# Designing a Binder for the Chemotaxis Protein CheW

The target is the purine-binding chemotaxis protein CheW from Thermotogota.

Target sequence: MAEKKEQAVAKREKIEEILSFKIGKQEFAFNVDSVELVIERAEITPVPKSRSYIEGVMNLRGRIVPVVDLTKLIHIETEADQHFENVLIVKHEGAEVGFFVNEVREVINVKESEIDTGARTDQLDQKVRGVVKRGKRLILFMDIDQIMKACEGE

Starting binder sequence: GMTKEEIEKNRPRATKIVDRLLKRIFGEDVPIKFGVFFVPDEDGEIDIYIIMIMEGKLYKIELPDSSEEAIEKALEDLKKNPKKYDVQNQ

A model of the two together, with the target as the first chain:
């Protein structure tokens, strides 16, 4: 009994900073380190023969940034007339992509013990790193590496 | 609550049960992506969820426990009452 308590106490727990956002009624999150900024939706220029989840490109202060519908990327249908007013700009390992969102919520500090990773093999197409609960809110913490890889077509 | 060792033991077992029951209840031809999550709340108590994408809809199903009986009851209820678990109806 006492030895088990003594052995368990010493672990230092890693903290993740995540930025939560909503698409429809579902709340998602990316790690803060990958988020560059949030902007209001600008004019989107369609790209012929692009993948279905690429809605087009946007001029971001002289840079051409592809804009992606995350729900199409993860195969969730939204309302046919869903209107996104905001774009979450992500920069990860040299790639820059905008994601349509309805609302950016907040930065949350999350201990690893508060995240259930749910074994990543075939669960949710490997795009969900874990699930975080805050009161009644159930937040899907997305795997940014897998999301950005999927944006590249894989 | 449930220990980390218990979660790591129960998650693969529950995942196999859910996979088998989804095929039985909804058929093998319906593409379903799912996960079983053992999620601590702010008090450290473990809540258990099946989160799934089926036919373009995202479902969240809270379980009272990870027993086969609880899983089967929840998935049968999902089939009868899908809007109850559909995130867009929350």
């Amino acid at each position: 009994m006492a030895e088990k308590k003594e052995q368990a106490v010493a672990k230092r727990e890693k903290i993740e900073e995540i930025l939560s956002f909503k698409i429809g009624k579902q709340e998602f999150a990316f790690n803060v380190d990958s988020v560059e900024l949030v902007i209001e939706r600008a004019e989107i220029t369609p790209v012929p023969k692009s993948r279905s989840y690429i809605e087009g490109v946007m001029n971001l202060r002289g840079r051409i940034v592809p804009v992606v519908d995350l729900t199409k990327l993860i195969h969730i249908e939204t309302e046919a007339d869903q209107h996104f007013e905001n774009v979450l700009i992500v920069k990860h390992e040299g790639a820059e992509v905008g994601f349509f969102v309805n609302e950016v919520r907040e930065v949350i500090n999350v201990k690893e013990s508060e995240i259930d990773t749910g074994a990543r093999t075939d669960q949710l197409d490997q795009k969900v790193r874990g699930v975080v609960k805050r009161g009644k809110r159930l937040i899907l913490f997305m795997d940014i590496d897998q999301i950005m890889k999927a944006c590249e077509g894989e | 609550g449930m220990t980390k060792e218990e979660i790591e033991k129960n998650r693969p077992r529950a995942t196999k049960i859910v996979d088998r029951l989804l095929k039985r209840i909804f058929g093998e031809d319906v593409p379903i992506k799912f996960g079983v999550f053992f999620v601590p709340d702010e008090d450290g108590e473990i809540d258990i969820y099946i989160i799934m994408i089926m036919e373009g809809k995202l479902y969240k199903i809270e379980l009272p426990d990870s027993s086969e009986e609880a899983i089967e009851k929840a998935l049968e209820d999902l089939k009868k009452n899908p809007k109850k678990y559909d995130v867009q109806n929350q």

Every structure and every effect on binding described here comes from a structure prediction model, not from a laboratory test.

## Valine 36 to proline

The first mutation changed valine 36, on the binder's first strand, to proline. Predicted affinity was far lower, so the starting design remained the best design so far. Val36 had only grazed the target's Asp116 and Gln123. In the mutant, the model could no longer place the binder with confidence, leaving no new contacts to compare. Proline has no backbone N–H to share and fits poorly in strands, which probably explains the loss.

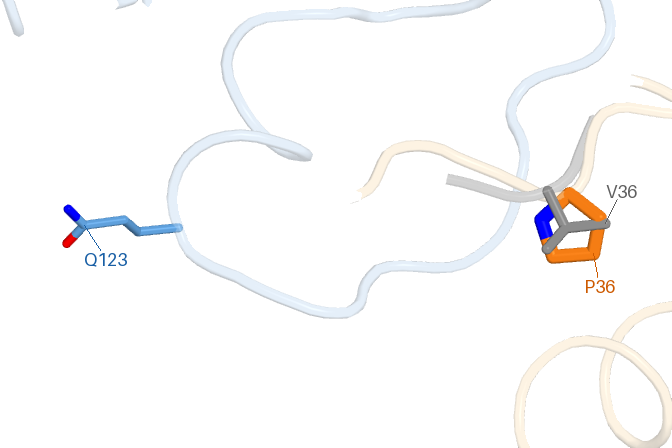
Valine 36 to proline, with the old side chain in gray, the new one in orange and the target's Gln123 in blue. In every panel, a dashed line is a polar contact in that particular model; the text counts only contacts that most of the models share.

## Isoleucine 51 to aspartate

On the binder's second strand, isoleucine 51 became aspartate. This mutant was far inferior by the score and was dropped. Ile51 had packed against the target's Leu124 and Val131, two greasy side chains. With aspartate there, the model again found no trustworthy placement. A likely reason is that a negative charge is costly to bury among hydrophobic neighbors.

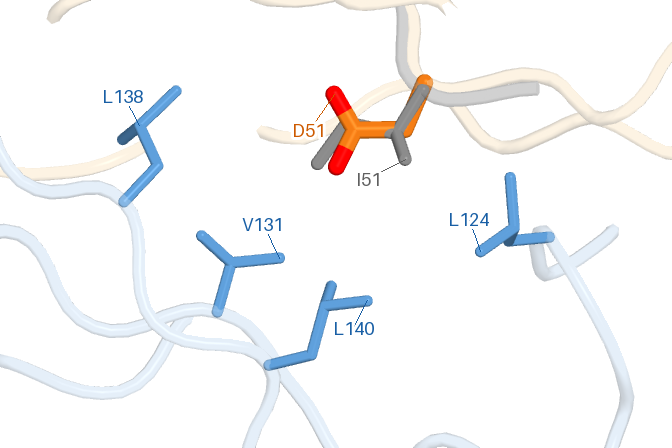
Isoleucine 51 to aspartate, near the target's Leu124, Val131, Leu138 and Leu140.

## Methionine 52 to tyrosine

The next mutation replaced methionine 52, beside Ile51 on the second strand, with tyrosine. It was predicted to diminish binding, and the best design so far was unchanged. Met52 had made only slight contact with the target's Leu124; Tyr52 made no lasting contact at all. Elsewhere, the binder's Leu58 stopped packing against the target's Gln26. Perhaps the bulkier ring was hard to accommodate, but these small changes don't settle the matter.

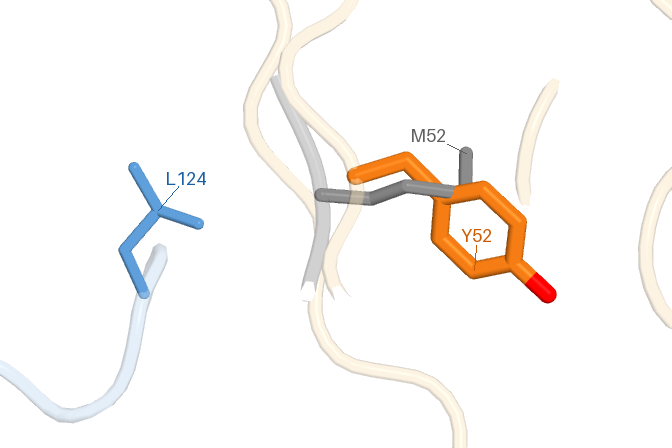
Methionine 52 to tyrosine, near the target's Leu124.

## Lysine 33 to isoleucine

Lysine 33, on the first strand, was changed to isoleucine. Predicted affinity fell steeply, and lysine was kept. Lys33 had rested against the target's Asp125. Ile33 packed on the target's Leu124 instead and formed a backbone hydrogen bond with Asp125, but the binder's Phe34 lost its own backbone bond to Leu124, while Phe37 and Ile51 lost their packing there. The mutation also removed a positive charge next to an acidic residue, a plausible source of the penalty.

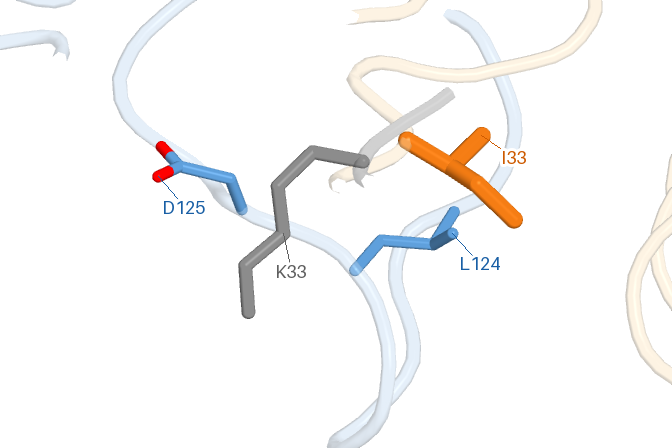
Lysine 33 to isoleucine, near the target's Leu124 and Asp125.

## Isoleucine 53 to tyrosine

This mutation put tyrosine in place of isoleucine 53 on the second strand. The mutant was predicted to bind far more weakly and went no further. Ile53 had packed on the target's Ile76 and Leu124. Tyr53 turned to the target's His75, packing on it and hydrogen-bonding to its backbone through the side chain. The new polar contact apparently did not repay the lost hydrophobic ones.

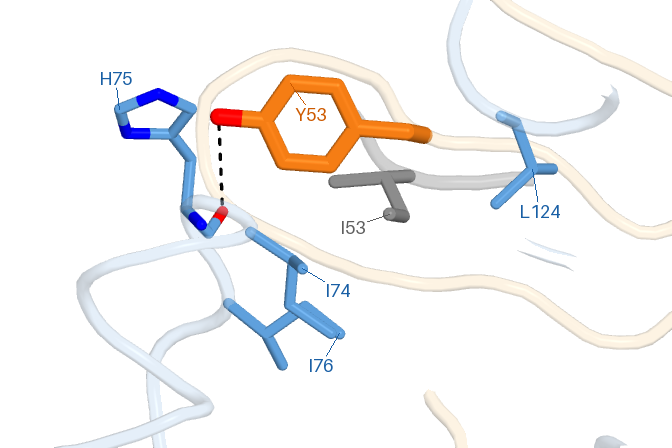
Isoleucine 53 to tyrosine, near the target's Ile74, His75, Ile76 and Leu124.

## Lysine 60 to asparagine

Lysine 60, on the binder's third strand, was mutated to asparagine. Predicted affinity was higher, and this mutant became the best design so far. Both residues packed against the target's Leu138, so the contact itself survived. A shorter, uncharged side chain may simply sit more comfortably beside a leucine than lysine does. The binder's Gln88 also gained a side-chain hydrogen bond to the backbone of the target's Lys25, but the same gain had appeared in the poor Tyr53 mutant, so it cannot guarantee improvement.

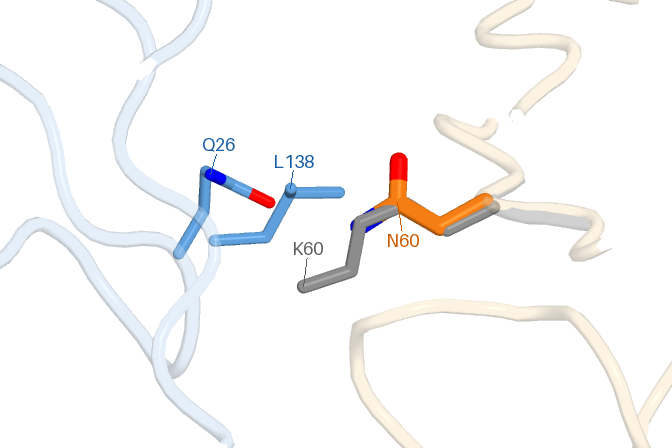
Lysine 60 to asparagine, near the target's Gln26 and Leu138.

## Phenylalanine 38 to isoleucine

With Asn60 now in place, phenylalanine 38 on the first strand became isoleucine. The result was inferior by the score, and Phe38 stayed. The backbone of Phe38 had hydrogen-bonded to the target's Asp116; Ile38 lost that bond and merely brushed Thr117. The binder's Phe37 gained packing on the target's Val128 and Gly130, yet Val39 lost its contact with Lys133. The missing hydrogen bond is one possible cause.

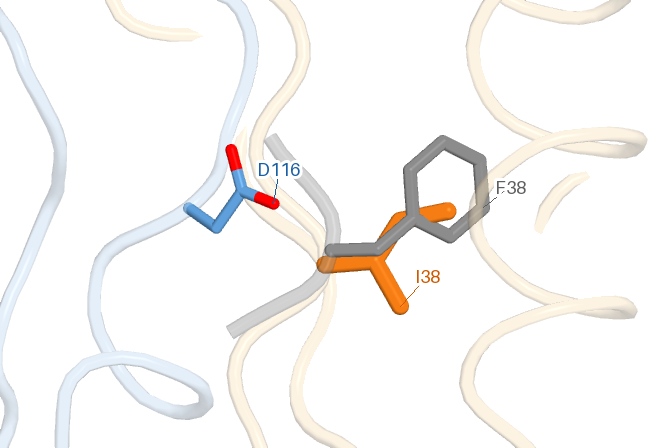
Phenylalanine 38 to isoleucine, near the target's Asp116.

## Phenylalanine 38 to leucine

The same position was then changed from phenylalanine to leucine. Again the mutant was predicted to diminish binding, and it was not adopted. This time the backbone hydrogen bond to the target's Asp116 was still present, so its loss cannot account for both results at this position. What isoleucine and leucine share is the absence of an aromatic ring, which may matter here, although the listed contacts show no target residue against that ring.

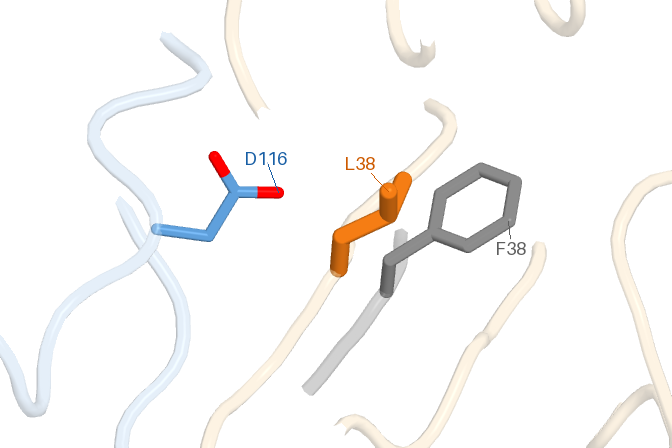
Phenylalanine 38 to leucine, near the target's Asp116.

## Glutamine 88 to proline

Near the binder's tail, in a loop, glutamine 88 was replaced by proline. Predicted affinity was lower, leaving the Asn60 design in front. The side chain of Gln88 had hydrogen-bonded to the backbone of the target's Lys25, while Pro88 only skimmed that residue. Proline's side chain cannot form hydrogen bonds, a simple and likely explanation.

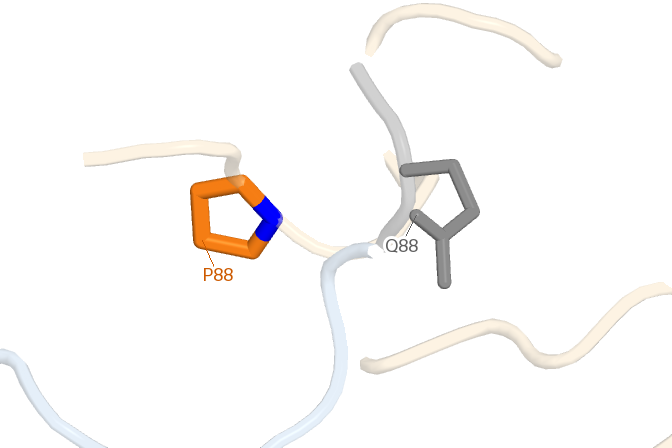
Glutamine 88 to proline, with the old binder laid onto the new pose and no target residue close enough to be drawn.

## Phenylalanine 37 to asparagine

Phenylalanine 37, on the first strand, was mutated to asparagine. The mutant scored as inferior, and Phe37 was retained. The phenylalanine had packed on five target residues: Asp116, Thr117, Gly118, Leu124 and Val131. Asn37 kept only Val131, and the binder's Lys33 also lost its packing on Asp125. A small polar side chain probably cannot cover the surface that a large aromatic one did.

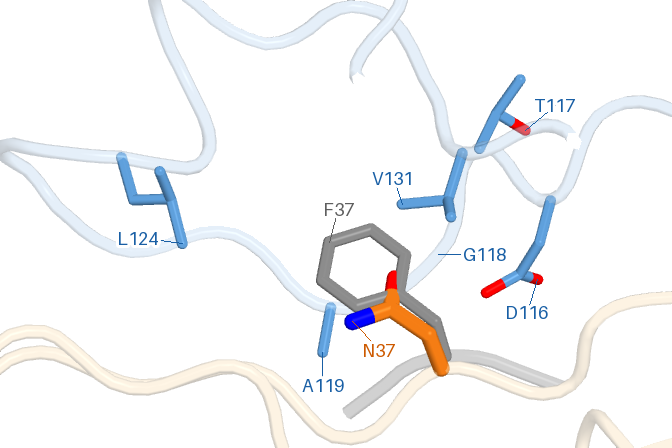
Phenylalanine 37 to asparagine, near the target's Asp116, Thr117, Gly118, Ala119, Leu124 and Val131.

## Glycine 35 to tryptophan

Here glycine 35, on the first strand, gave way to tryptophan, the largest side chain. By the score the mutant was far inferior, and glycine remained. Gly35 had barely met the target's Asp122 and Leu124. Trp35 packed on Asp125 and Val128, but the binder's Glu42 lost its contact with Arg134 and Ile51 lost Val131. Most likely, so much bulk forced neighboring parts of the interface to adjust.

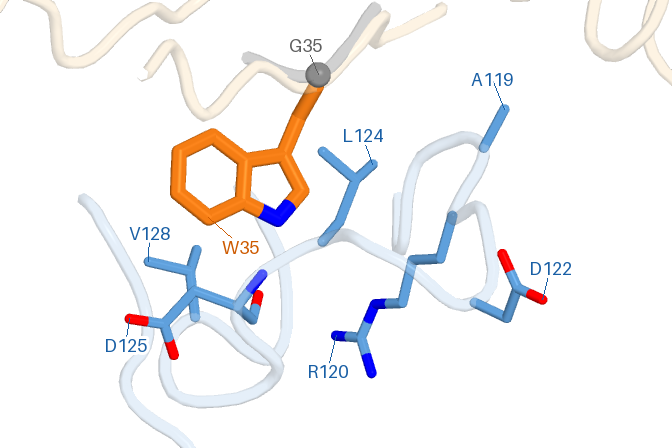
Glycine 35 to tryptophan, near the target's Ala119, Arg120, Asp122, Leu124, Asp125 and Val128.

## Glutamate 42 to leucine

In a binder loop, glutamate 42 was changed to leucine. Predicted affinity was about the same, so the mutation was not carried forward. Glu42 had packed on the target's Arg134 and hydrogen-bonded through its side chain to the backbone of Gly135. Leu42 held neither contact steadily. That losing them cost so little suggests they contributed little to the prediction.

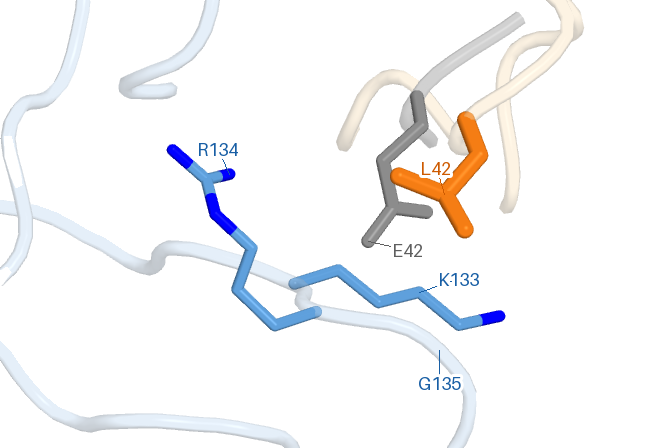
Glutamate 42 to leucine, near the target's Lys133, Arg134 and Gly135.

## Glycine 35 to serine

Glycine 35 was mutated once more, now to serine. The score hardly moved, and the best design so far kept its glycine. Ser35 packed on the target's Leu124, which Gly35 had only touched. Serine is much smaller than tryptophan, which may be why this strand position tolerated it, even if the extra contact brought no visible benefit.

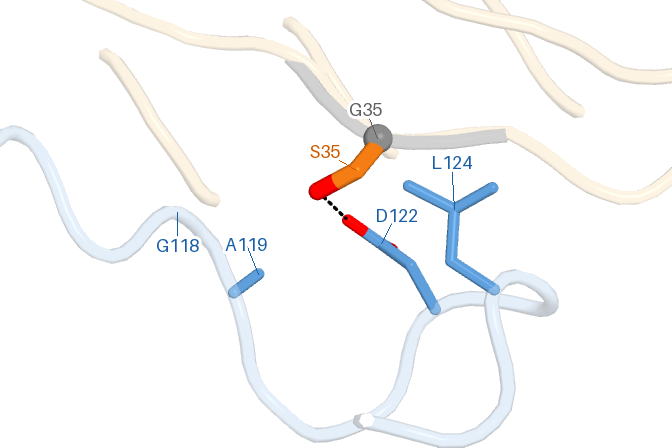
Glycine 35 to serine, near the target's Gly118, Ala119, Asp122 and Leu124.

## Isoleucine 51 to glutamine

Isoleucine 51 was next changed to glutamine, which is polar but uncharged. The mutant was predicted to bind far less well and was rejected. In the Asn60 design, Ile51 packed on the target's Leu124, Val131 and Leu138; Gln51 made only weak contact with these and Leu140. The binder's Glu42 and Asn60 also lost their packing on Arg134 and Leu138. Since both aspartate and glutamine failed here, polarity itself, not just charge, appears unwelcome.

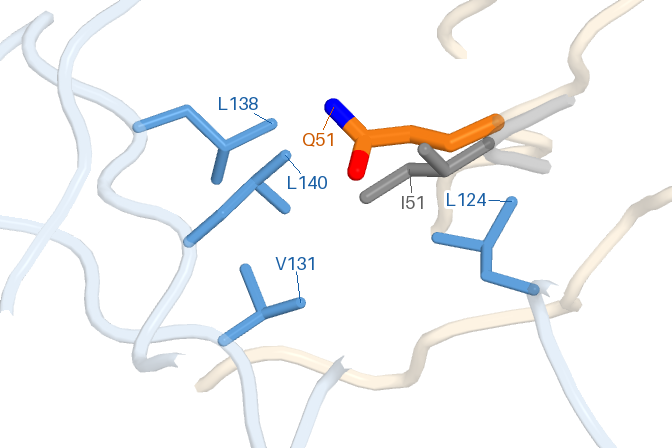
Isoleucine 51 to glutamine, near the target's Leu124, Val131, Leu138 and Leu140.

## Glutamate 42 to glutamine

Glutamate 42 was also replaced by glutamine, close in size but without the charge. Predicted affinity was essentially unchanged, and glutamate stayed. Gln42 only lightly touched the target's Arg134 and Gly135, and the binder's Lys33 lost its salt bridge with Asp125. As with leucine, weakening the contacts at position 42 made little difference, so a negative charge there seems dispensable.

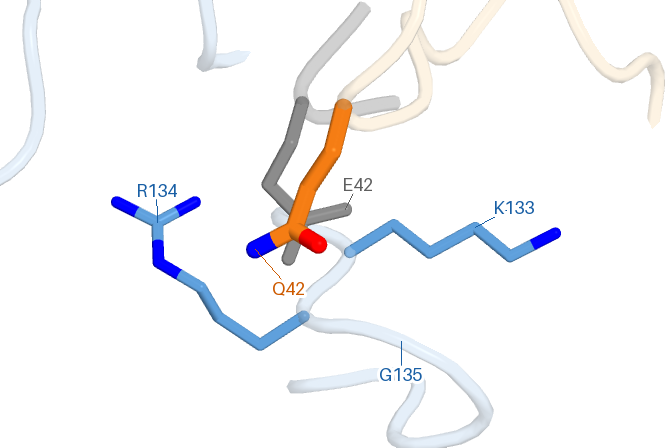
Glutamate 42 to glutamine, near the target's Lys133, Arg134 and Gly135.

## Phenylalanine 34 to tryptophan

Phenylalanine 34, on the first strand, became tryptophan. This mutation was predicted to boost binding, and it was added to Asn60. Phe34 had shared a backbone hydrogen bond with the target's Leu124. Trp34 kept that bond, formed another with the backbone of Gln123, and packed on Gln123 as well. Its larger aromatic surface probably helped, even though Lys33 no longer packed on Asp125.

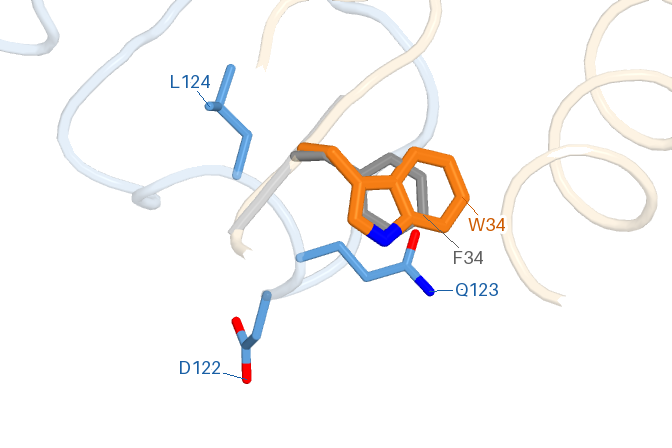
Phenylalanine 34 to tryptophan, near the target's Asp122, Gln123 and Leu124.

## The final design

The Trp34 mutant, which also carries Asn60, is the best design overall, with a predicted affinity far higher than that of the starting design.

Final binder sequence: GMTKEEIEKNRPRATKIVDRLLKRIFGEDVPIKWGVFFVPDEDGEIDIYIIMIMEGKLYNIELPDSSEEAIEKALEDLKKNPKKYDVQNQ

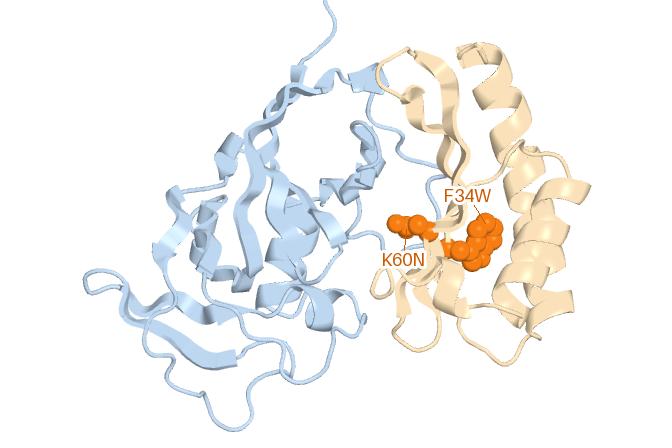
The whole final complex, with the target in pale blue, the binder in pale orange and the side chains that differ from the start, Trp34 and Asn60, as orange spheres.

## What this target wants from a binder

The predictions favor a hydrophobic center. Ile51 and Ile53 meet the target's Leu124, Val131, Leu138 and Ile76; polar replacements at 51 and tyrosine at 53 fared badly. Phe37 should stay large and aromatic, and Phe38 outscored both aliphatic alternatives, though its contacts don't say why.

Along the first strand, backbone pairing with the target's Gln123 and Leu124 deserves protection. Tryptophan is favored at 34, proline should be avoided at 36, and 35 should stay small. Lysine suits position 33, near the target's Asp125, better than isoleucine.

At the edges, asparagine is preferred to lysine at 60, and Gln88 to proline beside the target's Lys25. Position 42 seems free to vary, at least among the residues tried. Arg11, paired with the target's Asp116, and Asp47, paired with Lys133, place opposite charges together. They look sensible to keep, but neither was tested by mutation.